Editing an antibody against UPF0235 protein HND58_16935

The target is UPF0235 protein HND58_16935 from Planctomycetota, possibly just one domain of it: MTGGGVISPAEHGVTVRIKAVPGAKRDEIVGVLGDRLKVRVSAPPEGGKANKAICALLAKTLGVKPRDVEIVSGLTNPEKVARVRGIDEATASRYVLGARE

The starting antibody Fv, numbered sequentially along each chain, is: VH: EVQLVESGGGLVQPGGSLRLSCAASGYTFTSYGMNWVRQAPGKGLEWMGWINTNSGITIYADSVKGRFTFSLDTSKSTAYLQMNSLRAEDTAVYYCARDYNPTGFDYWGQGTLVTVSS VL: DIQMTQSPSSLSASVGDRVTITCKASQNIYKRLAWYQQKPGKAPKALIYSADKLMSGVPYRFSGSGSGTDFTLTISSLQPEDFATYYCQQAKGSKLTFGQGTKVEIK

Structure prediction before any mutation:
Amino acid sequence: MTGGGVISPAEHGVTVRIKAVPGAKRDEIVGVLGDRLKVRVSAPPEGGKANKAICALLAKTLGVKPRDVEIVSGLTNPEKVARVRGIDEATASRYVLGARE
Amino acid sequence: EVQLVESGGGLVQPGGSLRLSCAASGYTFTSYGMNWVRQAPGKGLEWMGWINTNSGITIYADSVKGRFTFSLDTSKSTAYLQMNSLRAEDTAVYYCARDYNPTGFDYWGQGTLVTVSS
Amino acid sequence: DIQMTQSPSSLSASVGDRVTITCKASQNIYKRLAWYQQKPGKAPKALIYSADKLMSGVPYRFSGSGSGTDFTLTISSLQPEDFATYYCQQAKGSKLTFGQGTKVEIK
């Protein structure tokens, strides 16, 4: 099943598999690419700044608060996993599938 | 250009079954979710549910849960609606509609009429 | 589930009138609301997404406003082709719901 691993159920929410591109001109969701959500952030990777920007971007996209988003895998790797509380798999999938901005 | 075409509507007796098709063209089918919406004669729009065309995950409205099933054939860019245990109140025009930036449906099919009558 | 209450159920108006249709959500849906126009015998057509953003090709006389629970569709100067039924629809919940519709009729 193509793309079936991007969003997975988790306790009290979901996980999101991410491919991060730091140092971009702006923060944006690029789209689903394979089994990962490709995201660009302008923040540099050092000091956790990119991870904070990714969490803020995901929170905005998924309609949750930034405190409900945490990078739980790949803290220093462009291939990351975020845990997102307060949203179910179907709703999160609906928000990211077809995302343009 | 983007097109959605429903087919398979017709006359069916109460308790019967019918399968509707929604053939999509002009875009990458698996990049956009698909909705089913029905409208009884002279009535408003009723959302029936949604399918993730990428993963196959479904959400059903309570009114159809257990009786209706969504499915896909991604090789044909087609969504299906299997309707079982049909009732007179299921008489409606059935539309498929494509998700747009999760807050709307940008393309709709022309609809296909299902009449449930003894 | 999130209920959407539209008002009025119908209205009569003349060409050139400003028409306002409201939609109230039973809970906060932020800006996750769309507006549709439907003419008899035709599929609905999207007008507004994200509460206040105009779909491509929709005339500028249409506008949307609101956030939270209270939303408005405005037609600034009604045209003959605008006599139709209008629906709001929320997309905040996992289950989507439409308002009951507002029929705009010629006076």
């Amino acid at each position: 099943m193509t793309g079936g691993g991007v969003i997975s159920p988790a306790e009290h929410g979901v996980t999101v598999r991410i491919k991060a591109v730091p140092g971009a001109k702006r923060d944006e969701i690029v789209g689903v690419l394979g089994d990962r959500l490709k995201v660009r952030v302008s923040a540099p990777p050092e000091g956790g700044k990119a991870n904070k920007a990714i969490c803020a971007l995901l929170a905005k996209t998924l309609g949750v608060k930034p405190r409900d988003v945490e990078i739980v895998s790949g803290l220093t790797n462009p291939e990351k996993v975020a845990r997102v509380r307060g949203i179910d798999e179907a709703t999160a999938s609906r928000y990211v599938l077809g995302a343009r901005e | 250009e983007v097109q959605l075409v429903e087919s398979g509507g017709g006359l069916v007796q109460p308790g019967g079954s019918l399968r509707l098709s929604c053939a999509a063209s002009g875009y990458t089918f698996t990049s956009y979710g698909m909705n089913w919406v029905r409208q009884a004669p002279g009535k408003g729009l009723e959302w029936m549910g949604w399918i993730n065309t990428n993963s196959g995950i479904t959400i059903y409205a309570d009114s159809v849960k257990g009786r209706f099933t969504f499915s896909l054939d991604t090789s044909k860019s087609t969504a299906y609606l299997q309707m079982n245990s049909l009732r007179a109140e299921d008489t409606a025009v059935y539309y498929c509609a494509r998700d747009y930036n999760p807050t709307g449906f940008d393309y709709w099919g022309q609809g296909t009429l299902v009449t449930v009558s003894s | 589930d999130i209920q959407m209450t539209q008002s009025p159920s119908s209205l009569s108006a003349s060409v050139g009138d400003r028409v306002t249709i409201t939609c109230k959500a039973s809970q906060n849906i932020y800006k996750r609301l769309a507006w549709y126009q439907q003419k008899p015998g035709k599929a609905p057509k999207a007008l507004i997404y994200s509460a206040d953003k105009l779909m491509s090709g929709v005339p500028y006389r249409f506008s949307g406003s609101g956030s939270g629970t209270d939303f408005t569709l405005t037609i600034s100067s009604l045209q003959p082709e605008d006599f139709a039924t209008y629906y709001c629809q929320q997309a905040k919940g996992s289950k989507l719901t439409f308002g009951q519709g507002t029929k705009v009729e010629i006076k």

All structures and binding effects here are computed predictions, and none has been measured.

What happens when heavy Y32L replaces an aromatic ring with a smaller, nonpolar side chain? The design ranks better and becomes the current lead. Heavy Tyr32 lies against target Gly98 and Arg100 and hydrogen-bonds to the arginine, whereas leucine only grazes target Leu97 and Arg100. These reduced contacts do not explain the gain.

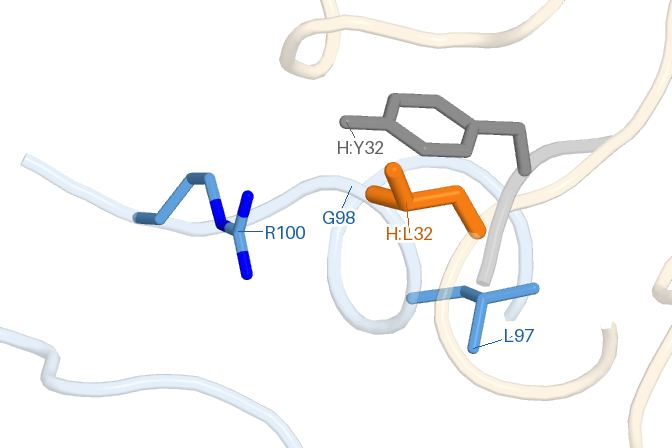
Heavy Y32L beside target Leu97, Gly98 and Arg100, with the old side chain gray, the new one orange and target residues blue. Here and below, any dashes link polar atoms that lie close in one sampled model; the text follows the consensus of the predictions, so the two can differ.

How does the current lead take heavy G33S/N52D/N54G? It ranks far worse, and the antibody can no longer be placed reliably. Before the edits, heavy Asn52 rests on target Leu97, with heavy Gly33 and Asn54 at that residue's fringe. A new charge beside a hydrophobic side chain may be costly, but this round cannot separate the edits.

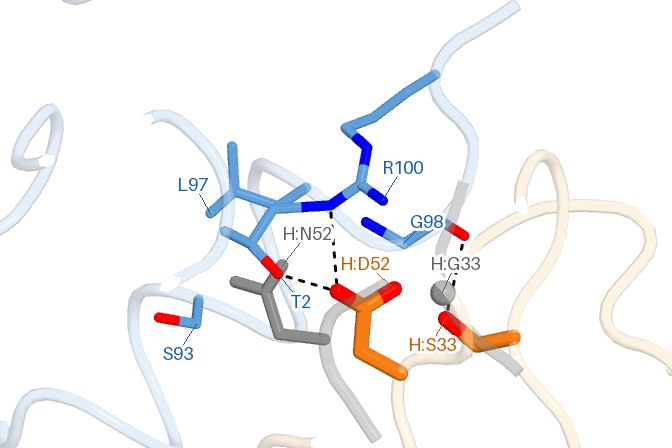
Heavy N52D and G33S near target Ser93, Leu97 and Gly98.

What about heavy S55G alone, in CDR-H2? The variant is predicted to bind far worse, with no dependable binding position. Heavy Ser55 only brushes the target's Met1, Thr2 and Gly3, so contacts explain little. Glycine may make the loop too flexible.

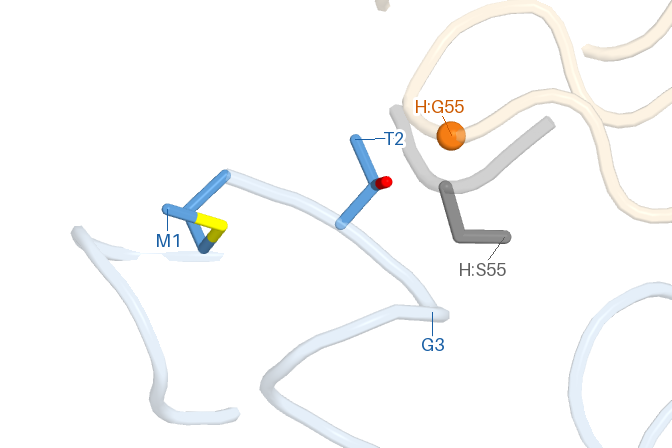
Heavy S55G near target Met1, Thr2 and Gly3.

Does side-chain branching matter in heavy I57L? The edit is predicted to stabilize the complex greatly and is carried forward. Heavy Ile57 sits against Glu89 and Ala90 in a target helix. Leucine keeps the Glu89 contact while light Ser94 picks up Ala90, although light Arg32 loses a hydrogen bond to the target's Lys60 backbone. Branching farther from the backbone may let both chains settle better against the helix.

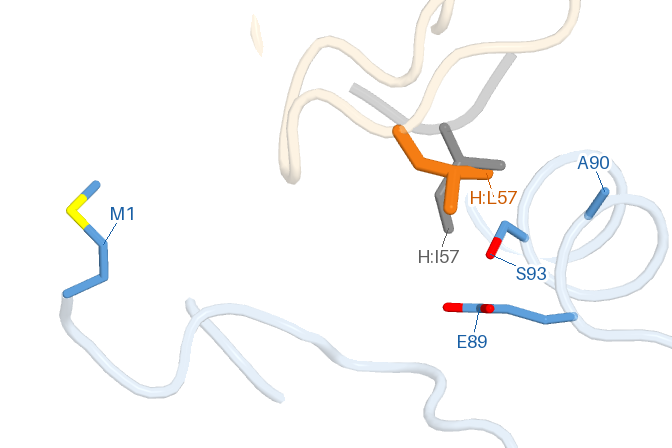
Heavy I57L near target Glu89, Ala90 and Ser93.

What does heavy N52D do by itself? It ranks far lower than the current lead. Asparagine leans on target Leu97, but aspartate scarcely reaches it or Ser93, and the antibody shifts. Heavy Trp50 also loses target Leu97, and heavy Pro102 loses Arg94 and Tyr95. This partly hydrophobic patch probably cannot repay the cost of stripping water from a charged group.

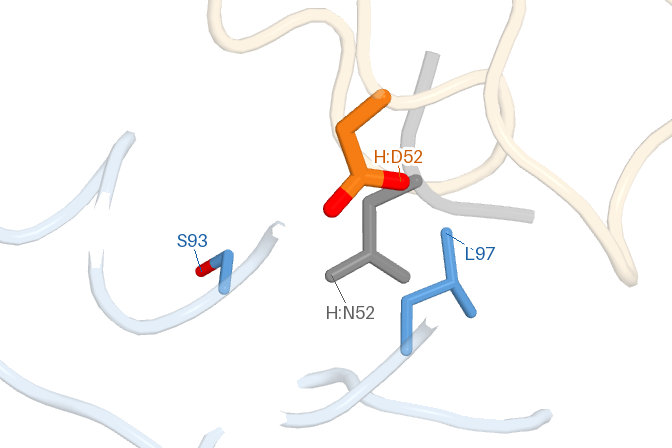
Heavy N52D beside target Ser93 and Leu97.

How much does the methyl group removed by light A91G count? The design is predicted to bind more weakly, and the edit is dropped. Alanine and glycine both hydrogen-bond through their backbone to target Arg94, so the contacts leave the decline unexplained.

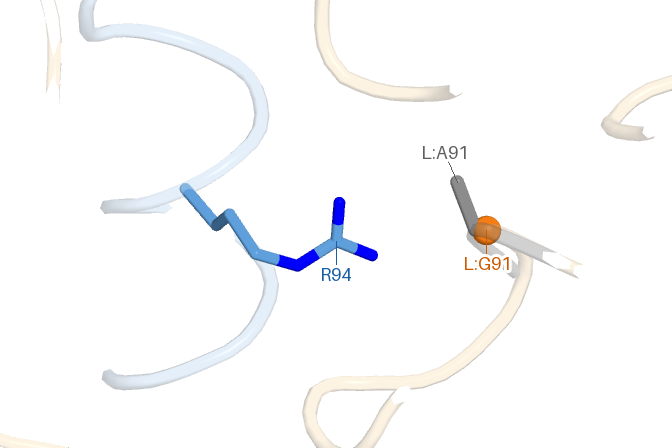
Light A91G beside target Arg94.

What follows from heavy I59T/P102G together with light R32G? The combination ranks far worse, and its placement is uncertain. In the current lead, heavy Ile59 covers target Ala90, while heavy Pro102 makes a backbone hydrogen bond to Arg94 and touches Tyr95 and Gly98. Light Arg32 both lies against and hydrogen-bonds to target Tyr95. Shrinking all three plausibly removes too much support, though their shares are unknown.

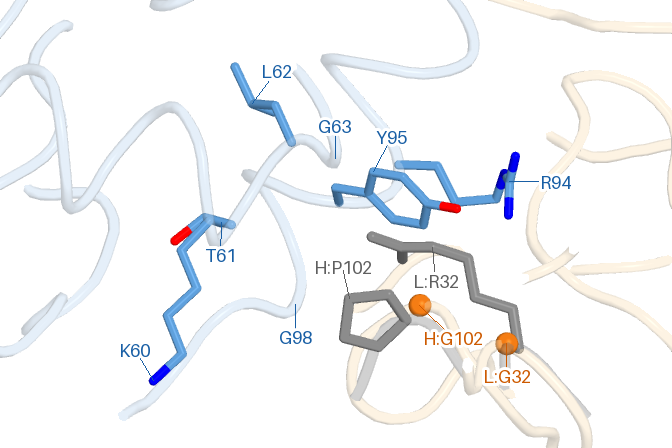
Heavy P102G and light R32G near target Arg94, Tyr95 and Gly98.

And heavy S31V with light R32F/S94Y? These edits are predicted to destabilize the complex severely, leaving no trustworthy arrangement. Heavy Ser31 starts with only a glancing contact to target Leu97. Phenylalanine cannot supply light Arg32's side-chain hydrogen bond to target Tyr95, and tyrosine may be too large where light Ser94 meets target Ala90. Neither explanation is tested separately.

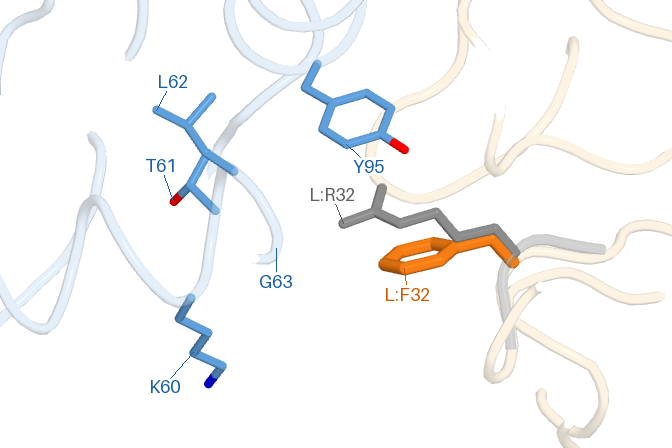
Light R32F, laid onto the earlier design's pose, near target Lys60, Thr61 and Tyr95.

Where does heavy T30V/N54R with light G93S leave the design? It ranks far below the current lead. Heavy Val30 loses threonine's faint contact with target Leu97, heavy Arg54 brings positive charge near target Arg100, and light Ser93 lacks glycine's backbone hydrogen bond to target Arg94. New contacts form at target Ala90 and Tyr95, but others to Leu97 and Arg94 disappear. Repulsion and lost bonding could both contribute.

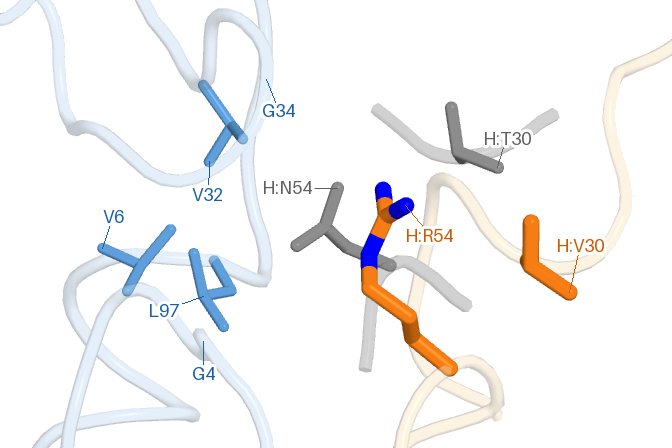
Heavy N54R and T30V near target Val6, Val32, Gly34 and Leu97.

How does CDR-H3 respond to heavy P102L? The variant is predicted to bind far worse, and where it sits becomes unclear. Proline contacts target Arg94, Tyr95 and Gly98 here, and its ring restricts the backbone. Leucine removes that restraint, which may alter the loop's shape.

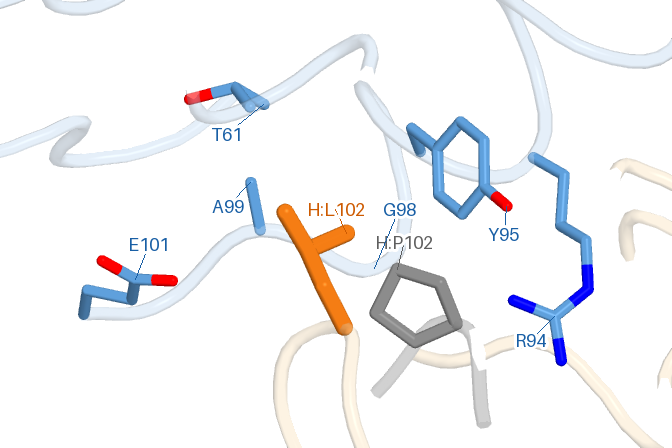
Heavy P102L near target Arg94, Tyr95 and Gly98.

What comes of heavy L32Y/G33I/M34I in CDR-H1? The design is predicted to bind more tightly and becomes the current lead. The restored heavy Tyr32 again meets target Gly98 and hydrogen-bonds to Arg100. Heavy Ile33 nestles against target Ser93, Arg94 and Leu97, where glycine offered almost nothing, while heavy position 34 makes no lasting contact before or after.

Nearby, heavy Ser31 gains contacts with target Val32 and Gly98. Heavy Trp50 trades target Ser93 and Leu97 for Ala90, and heavy Asn52 lets go of Leu97. Filling the space at heavy position 33 is a plausible source of the gain, but no edit is isolated.

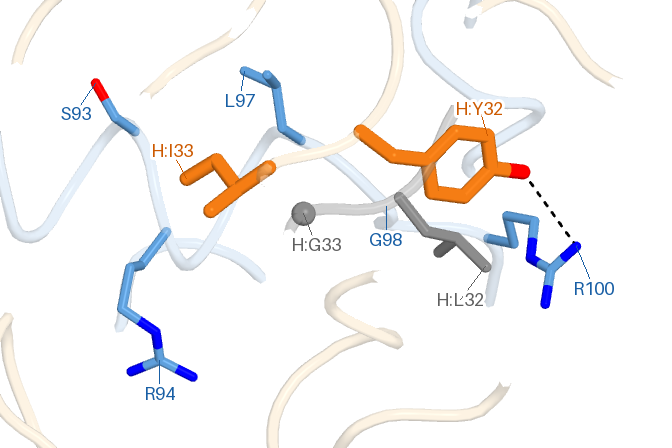
Heavy L32Y and G33I near target Ser93, Arg94, Leu97, Gly98 and Arg100.

What does heavy P102L do in this new setting? It ranks worse, though less sharply than before. Neither proline nor leucine now holds a target contact, yet the edit separates heavy Ser31 from target Val32, heavy Ile33 from Ser93, and heavy Asn101 from Gly98. Both rounds with this edit suggest that proline helps position the loops.

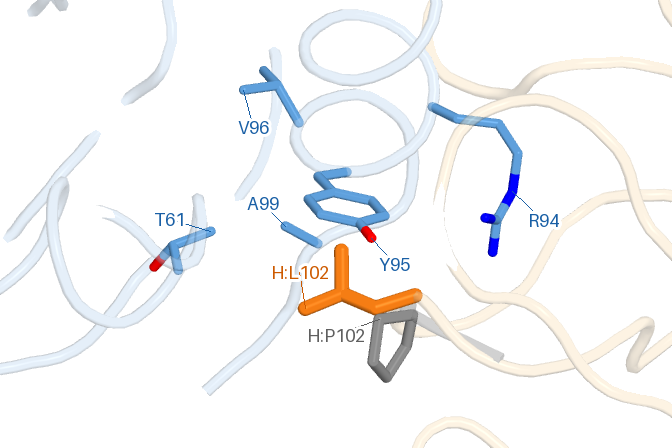
Heavy P102L near target Arg94, Tyr95 and Ala99.

And light A91G, applied to the current lead? It ranks about the same and is not kept. The backbone hydrogen bond to target Arg94 again survives, while heavy Ser31 slips off target Val32. The cost of losing this methyl group apparently depends on the surrounding design.

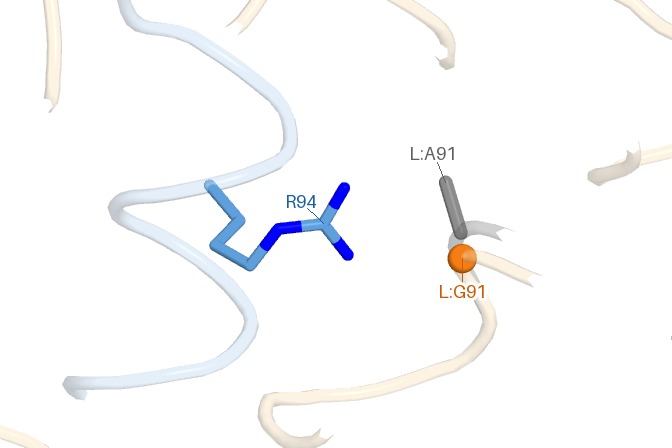
Light A91G next to target Arg94.

What if heavy D99N neutralizes a charge in CDR-H3? Predicted binding is essentially unchanged, so aspartate stays. Its salt bridge with target Arg94 gives way to asparagine's hydrogen bonds with the backbone of Arg94 and Leu97. Heavy Asn101 also gains target Tyr95, and light Ser94 adds a backbone hydrogen bond to target Thr91. The new contacts may offset the lost charge pair.

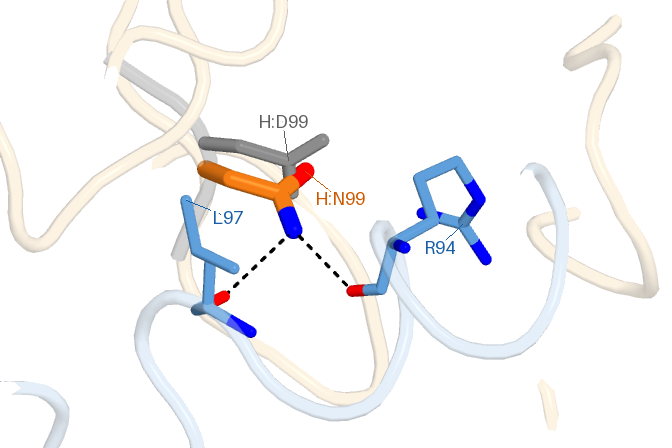
Heavy D99N beside target Arg94 and Leu97.

How does the larger side chain of heavy I33W fare? It ranks far lower, with no reliable placement on the target. Isoleucine fits against target Ser93, Arg94 and Leu97, and tryptophan's rigid double ring is probably too bulky for that space.

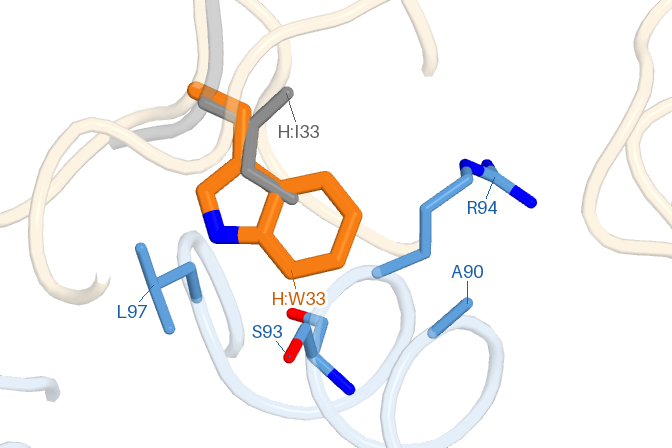
Heavy I33W, laid onto the earlier design's pose, near target Ala90, Ser93, Arg94 and Leu97.

The best design overall carries heavy G33I/M34I/I57L, with heavy Tyr32 restored. It ranks far better than the start and has a confidently modelled interface: VH: EVQLVESGGGLVQPGGSLRLSCAASGYTFTSYIINWVRQAPGKGLEWMGWINTNSGLTIYADSVKGRFTFSLDTSKSTAYLQMNSLRAEDTAVYYCARDYNPTGFDYWGQGTLVTVSS VL: DIQMTQSPSSLSASVGDRVTITCKASQNIYKRLAWYQQKPGKAPKALIYSADKLMSGVPYRFSGSGSGTDFTLTISSLQPEDFATYYCQQAKGSKLTFGQGTKVEIK

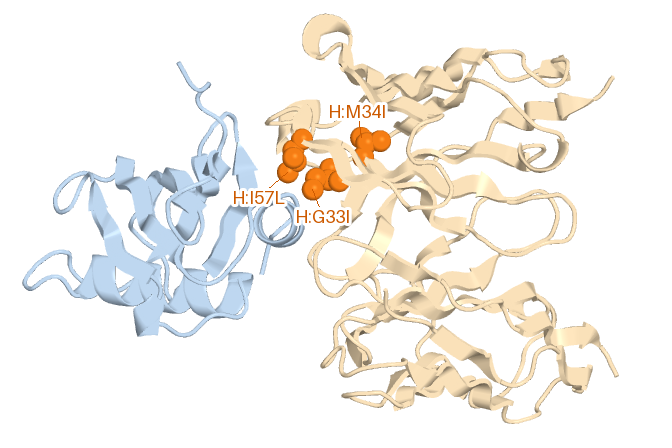
The whole final complex, with the target pale blue, the binder pale orange and side chains that differ from the start as orange spheres.

The predictions favor a binder that covers the target's helix from Glu89 to Tyr95 and the following loop through Arg100. Medium-sized aliphatic side chains suit the helix, with heavy Leu57 and Ile59 at target Ala90 and heavy Ile33 against Ser93, Arg94 and Leu97. Target Arg94 is the hub, met by heavy Trp50, light Leu96, the backbones of light Ala91 and Gly93, and heavy Asp99, where asparagine does about as well.

Around it, the modelled interface uses polar partners: light Arg32 for target Tyr95, heavy Tyr32 and Asp106 for Arg100, neutral heavy Asn52 for Ser93, and heavy Ser31 and Asn54 for the target's backbone. The predictions also favor keeping heavy Ser55 and Pro102, probably for loop shape. They argue against aspartate at heavy position 52, tryptophan at heavy position 33 and, less certainly, added positive charge near target Arg100.